The target was glucose 1-dehydrogenase 1, a bacterial enzyme that oxidizes glucose, and the chain used here may represent only part of the protein.

Target sequence: MKRLEGKTAIVTGAAQGLGEAIAIRLAKEGCAGVTLADLQTEKAQAVAQGIEAESPWCKTLVVKCDVTSEADVIEMVQRHLQAFGKLDIMVANAGILIAHDITEFPADQWKRW

The site centered on a helix running through I74, E75, V77, Q78, L81, Q82, A83 and F84, and on the following loop of G85, K86 and L87. Around these lay the loop residues E5, G6, A32 and I102 and the strand residues T8 and K59. The binder was an antibody Fv, made of heavy and light variable domains.

Starting design: VH: QVQLVQSGAEVKKPGASVKVSCKASGYTFIGHNMHWVRQAPGQGLEWIGKIIPLRGDTHFNQKFEDRATLTVDRSTSTVYMELSSLRSEDTAVYYCAKQYEKAMDYWGQGTTVTVSS VL: DIQMTQSPSSLSASVGDRVTITCRTSGNTKWGVAWYQQKPGKAPKLLIYNADKLADAVPSRFSGSGSGTDYTLTISSLQPEDFATYYCQHGDQYTFTFGGGTKVEIK

Antibody residues carry the prefix H: or L: and are numbered sequentially along each chain, while target residues have no prefix. All structures and binding outcomes here were computed, not measured. Each candidate was compared with the parent sequence, meaning the best design up to that point.

## Candidate 1: position H:33

The first swap was N to P at position H:33, in CDR-H1. The asparagine hydrogen-bonded to the backbone of L81 and lay against G85, with which it also shared a backbone-to-backbone hydrogen bond.

The candidate ranked far worse and was set aside. No reliable pose emerged, so its contacts could not be read. Proline has neither a side-chain amide nor a backbone NH, and it probably could not satisfy the exposed backbone at the end of the target helix.

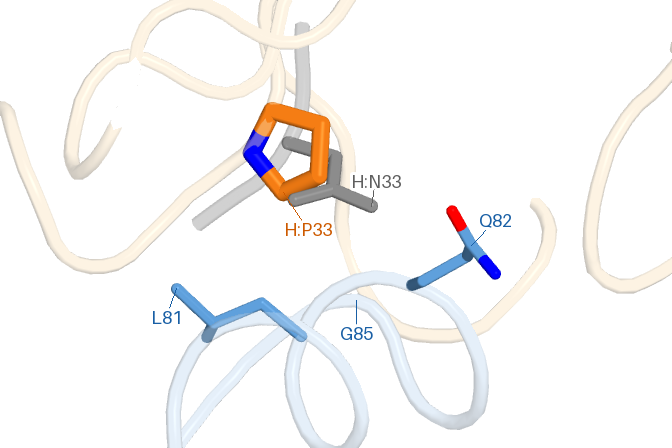
The swap of N to P at position H:33 is shown near L81, Q82 and G85, with the old side chain gray, the new one orange and target residues blue. Here and below, any dashes link polar atoms that lie close in one sampled model; the description keeps to bonds found in a majority of the models.

## Candidate 2: position L:53

In CDR-L2, the swap was K to A at position L:53. The lysine had rested against the acidic E5.

This change was predicted to diminish binding, and the starting design remained the parent sequence. The placement of the antibody was again uncertain. Alanine may have lacked the reach and positive charge that suit a neighboring glutamate.

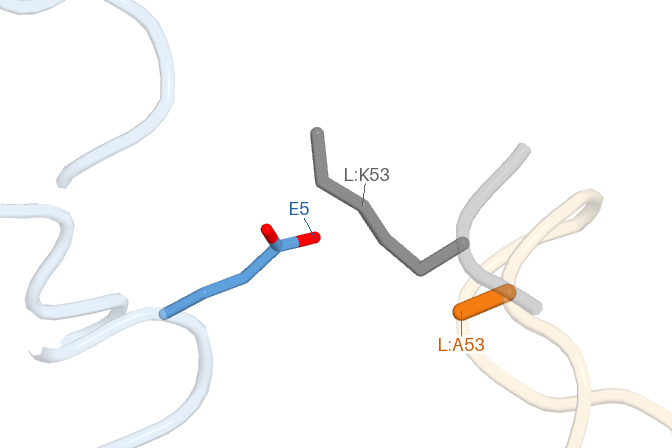
The swap of K to A at position L:53 is shown beside E5.

## Candidate 3: positions H:31 and H:55

Two swaps came together: G to F at position H:31 and R to K at position H:55. The glycine made a backbone-to-backbone hydrogen bond with L87. The arginine, in CDR-H2, formed a salt bridge with E75 and leaned on Q78.

The pair came out far ahead in the prediction and became the parent sequence. H:F31 kept the backbone bond and laid its ring against V77, L87 and I102. H:K55 preserved the salt bridge and the Q78 contact, while adding contact with I74 and a backbone hydrogen bond involving Q78. Covering a hydrophobic patch and fitting the helix more closely were both plausible benefits, but neither swap could be credited alone.

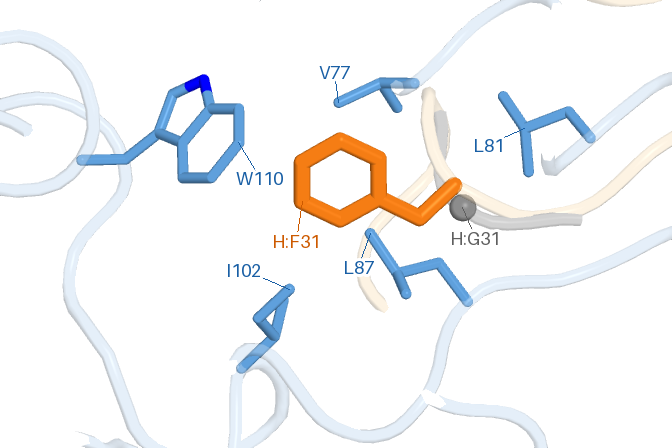
The swap of G to F at position H:31 is shown among V77, L81, L87, I102 and W110.

## Candidate 4: position H:100

Next came Y to H at position H:100, in CDR-H3, where the tyrosine touched G6 and K86.

The candidate ranked better, and the histidine was carried forward. It touched the same residues as the tyrosine, so the contacts did not explain the gain. A smaller polar ring may simply have sat more comfortably between the two target loops.

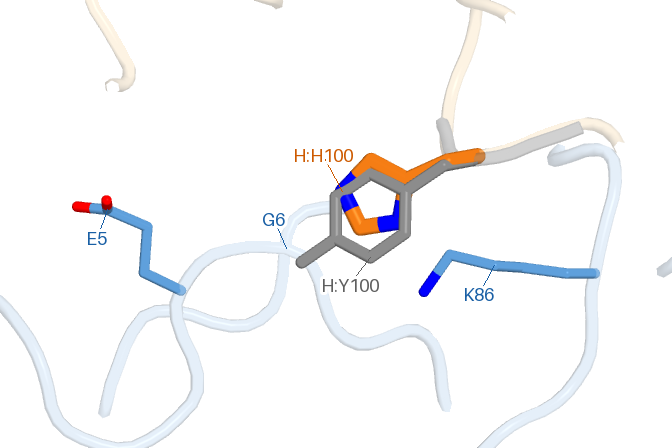
The swap of Y to H at position H:100 is shown with E5, G6 and K86.

## Candidate 5: positions L:53 and L:94

This candidate combined K to D at position L:53 with Y to K at position L:94, in CDR-L3. The original lysine lay against E5, and the tyrosine against Q82.

Together the swaps were predicted to diminish binding sharply, and both were dropped. L:D53 put a negative charge close to E5, and L:K94 only grazed Q82. H:T28 gained a hydrogen bond to the I102 backbone, but H:E101 lost contact with G6 and L:K30 lost a backbone hydrogen bond with K59. Charge repulsion and the missing aromatic surface could each have contributed.

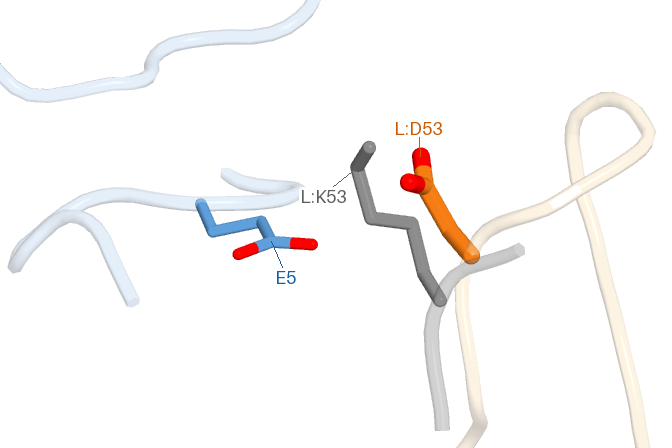
The swap of K to D at position L:53 is shown next to E5.

## Candidate 6: positions H:31 and L:31

The swaps were F to V at position H:31 and W to Q at position L:31, in CDR-L1. In the current parent sequence, the phenylalanine reached V77, L87, I102 and W110, and the tryptophan lay along K59.

The result ranked far worse, leaving the parent sequence unchanged. H:V31 kept the backbone bond but touched only L87. L:Q31 found no lasting partner, and the bond between L:K30 and K59 disappeared. Removing two broad rings probably left too little surface in contact, though their separate costs were unknown.

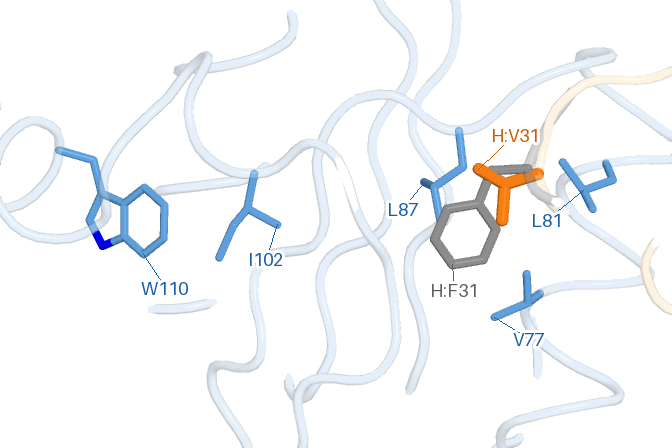
The swap of F to V at position H:31 is shown with V77, L81, L87, I102 and W110.

## Candidate 7: position H:55

A single swap followed, K to S at position H:55. The lysine paired with E75, lay across I74 and Q78, and had a backbone hydrogen bond involving Q78.

Serine came out far behind in the prediction and was not kept. It hydrogen-bonded to Q78, but the salt bridge and the I74 contact were gone, as was the bond between L:K30 and K59. The position appeared to need both parts of lysine: a hydrocarbon stem to cover the helix and a charged tip to meet the glutamate.

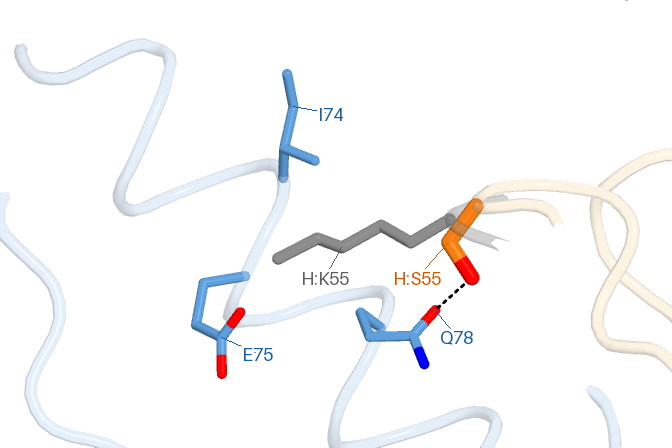
The swap of K to S at position H:55 is shown facing I74, E75 and Q78.

## Candidate 8: positions H:31 and L:94

Here F to Y at position H:31 accompanied Y to K at position L:94. The phenylalanine covered V77, L87, I102 and W110, while the light-chain tyrosine met Q82.

The combination ranked worse and was discarded. H:Y31 held on to V77 and L87, including the backbone bond, but no longer touched I102 or W110. L:K94 again made only glancing contact with Q82. The added hydroxyl may have suited the hydrophobic patch poorly, although the lysine could also have caused the decline. Candidate 5 shared that lysine and fell further, which suggested that its aspartate had carried a cost of its own.

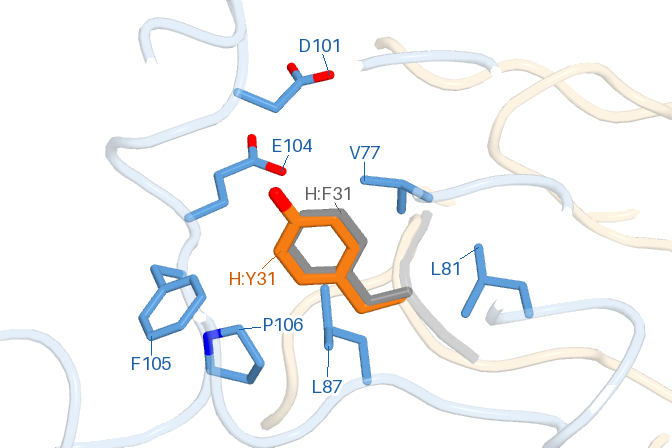
The swap of F to Y at position H:31 is shown with target residues including V77, L81, L87 and F105.

## Candidate 9: position L:49

The swap Y to R at position L:49 altered a framework residue whose ring touched G6.

Arginine was predicted to diminish binding, so the tyrosine stayed. L:R49 formed a salt bridge with E5, but the acidic H:E101 now also sat close to that glutamate. H:H100 lost contact with G6, and L:K30 lost its bond with K59. The new ion pair apparently did not repay the disturbance around it.

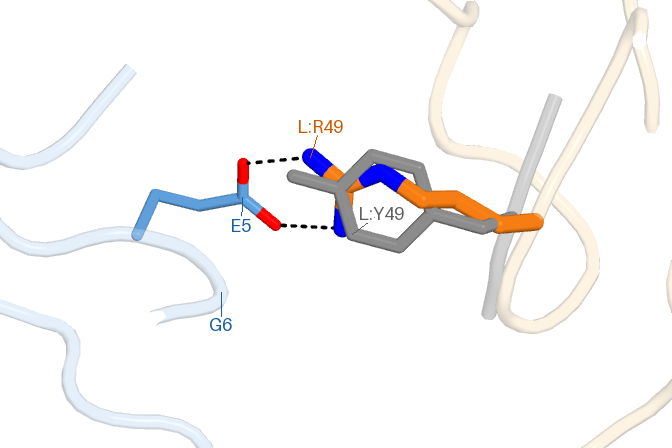
The swap of Y to R at position L:49 is shown near E5 and G6.

## Candidate 10: position H:57

Back in CDR-H2, the swap was D to L at position H:57. The aspartate had hydrogen-bonded to Q78.

This candidate came out behind in the prediction and was not adopted. Leucine merely brushed Q78 and Q82, and the bond between L:K30 and K59 was absent. Beside these polar glutamines, a hydrophobic side chain seemed to give up a hydrogen bond while burying little in return.

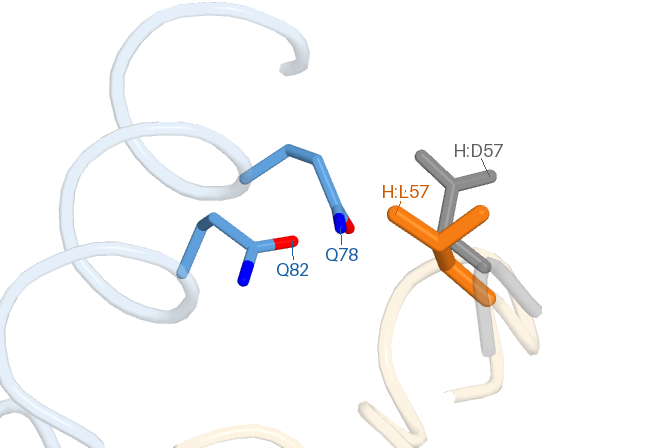
The swap of D to L at position H:57 is shown beside Q78 and Q82.

## Candidate 11: positions H:33 and H:54

This candidate paired N to Y at position H:33 with L to I at position H:54. The asparagine bonded to the backbone at L81 and G85, and the leucine sat against V77, Q78 and L81.

It ranked far worse, and neither swap was retained. The prediction gave no dependable arrangement of the complex. A bulky tyrosine might not have fitted where asparagine approached the backbone so closely, but the different branching of isoleucine could not be ruled out as a cause.

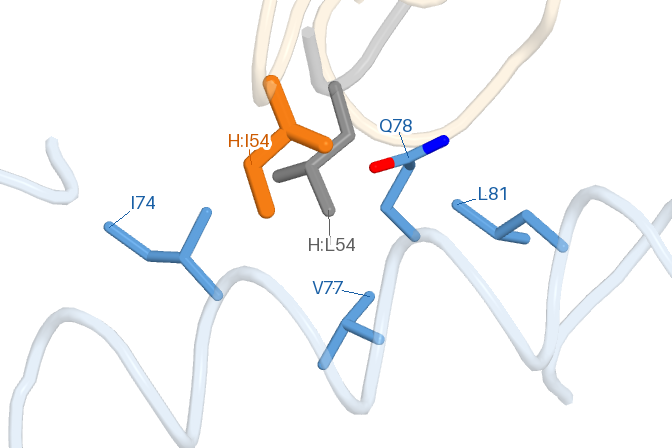
The swap of L to I at position H:54 is shown with I74, V77, Q78 and L81.

## Candidate 12: position H:101

In CDR-H3, the swap was E to L at position H:101. The glutamate lay against G6 and A32.

Leucine was predicted to boost binding and entered the parent sequence. It kept both contacts and also reached K86. Its neighbor H:H100 gained a hydrogen bond to K86, while L:Q93 shifted its packing from A83 to Q82. Glycine, alanine and the stem of a lysine offer a largely nonpolar surface, which probably suited leucine better than a carboxylate. Removing a negative charge from the vicinity of E5 may also have helped.

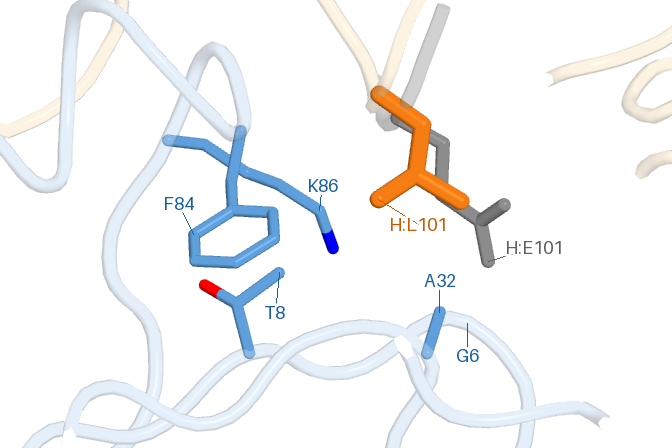
The swap of E to L at position H:101 is shown among G6, T8, A32, F84 and K86.

## Candidate 13: positions H:33 and H:55

The swaps were N to P at position H:33 and K to L at position H:55. The asparagine bonded to L81 and G85, while the lysine engaged I74, E75 and Q78.

The candidate fell far behind in the prediction, and the parent sequence stood. H:P33 still touched G85 but made none of the former hydrogen bonds. H:L55 stayed against I74 and Q78 without the salt bridge or backbone bond. A new salt bridge between L:K53 and E5 did not compensate. Since proline alone had ranked far worse in candidate 1, it could have accounted for this result, leaving the cost of leucine unresolved.

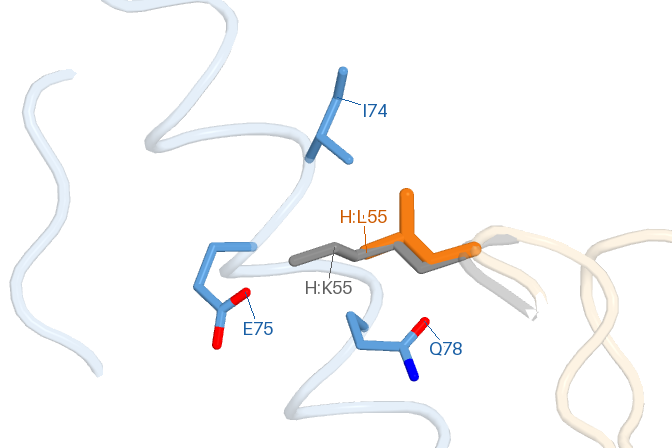
The swap of K to L at position H:55 is shown facing I74, E75 and Q78.

## Candidate 14: position L:53

The next swap was K to R at position L:53, where the lysine rested against E5.

The two sequences ranked about the same, and the lysine was retained. Arginine formed a salt bridge with E5, yet this brought no clear advantage. Taken with the alanine and aspartate variants, the result suggested that a long, basic side chain was sufficient here, with or without a defined ion pair.

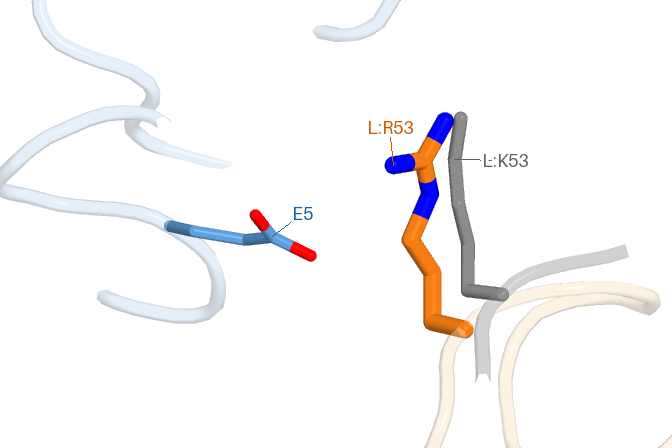
The swap of K to R at position L:53 is shown beside E5.

## Candidate 15: position H:54

This swap was L to F at position H:54. In the current parent sequence, the leucine touched I74, V77, Q78 and L81.

Predicted binding was essentially unchanged, so the leucine stayed. Phenylalanine kept those contacts and extended to W110, which H:I30 now touched as well. The helix face seemed to tolerate a larger hydrophobic group, but the contacts did not explain why the added surface earned nothing.

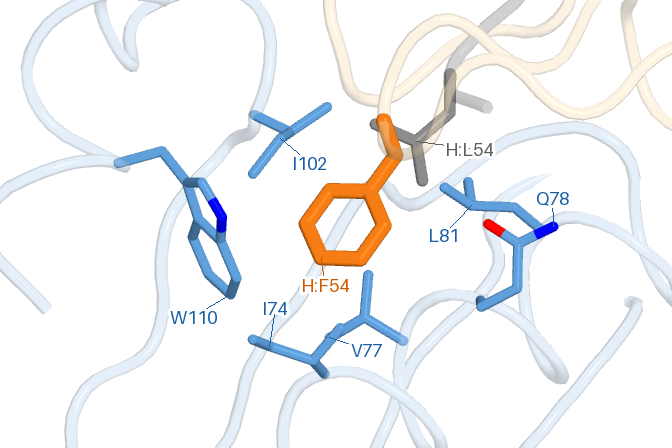
The swap of L to F at position H:54 is shown with I74, V77, Q78, L81, I102 and W110.

## The final design and the target's preferences

The best design was candidate 12, which ranked far better than the start and had a confidently predicted interface. It carried G to F at position H:31, R to K at position H:55, Y to H at position H:100 and E to L at position H:101, with the light chain unchanged.

Final design: VH: QVQLVQSGAEVKKPGASVKVSCKASGYTFIFHNMHWVRQAPGQGLEWIGKIIPLKGDTHFNQKFEDRATLTVDRSTSTVYMELSSLRSEDTAVYYCAKQHLKAMDYWGQGTTVTVSS VL: DIQMTQSPSSLSASVGDRVTITCRTSGNTKWGVAWYQQKPGKAPKLLIYNADKLADAVPSRFSGSGSGTDYTLTISSLQPEDFATYYCQHGDQYTFTFGGGTKVEIK

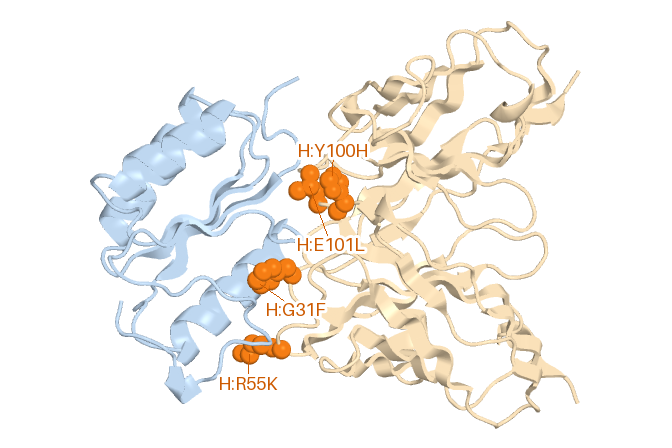
The whole final complex is shown with the target pale blue, the binder pale orange and the side chains that differ from the start as orange spheres.

The predictions favored hydrophobic cover anchored by well-placed polar groups. Along the helix, this meant leucine or phenylalanine at H:54, a long, basic lysine at H:55 for I74 and E75, and the hydrogen-bonding aspartate at H:57 for Q78. Asparagine at H:33 held the backbone where the helix ended. Phenylalanine at H:31 covered V77, L87 and I102, although it was never varied alone.

Around G6, A32 and K86, the predictions preferred histidine at H:100 and leucine at H:101. On the light chain they favored lysine or arginine at L:53, facing E5, and tyrosine over arginine at L:49. The aromatic residues L:W31, against K59 and F84, and L:Y94, against Q82, also appeared worth keeping, on the evidence of paired swaps only.

The predictions argued against proline at H:33, short side chains at H:55 or L:53, leucine at H:57 and, less directly, negative charge near E5. An added salt bridge or a larger contact surface did not by itself improve predicted binding.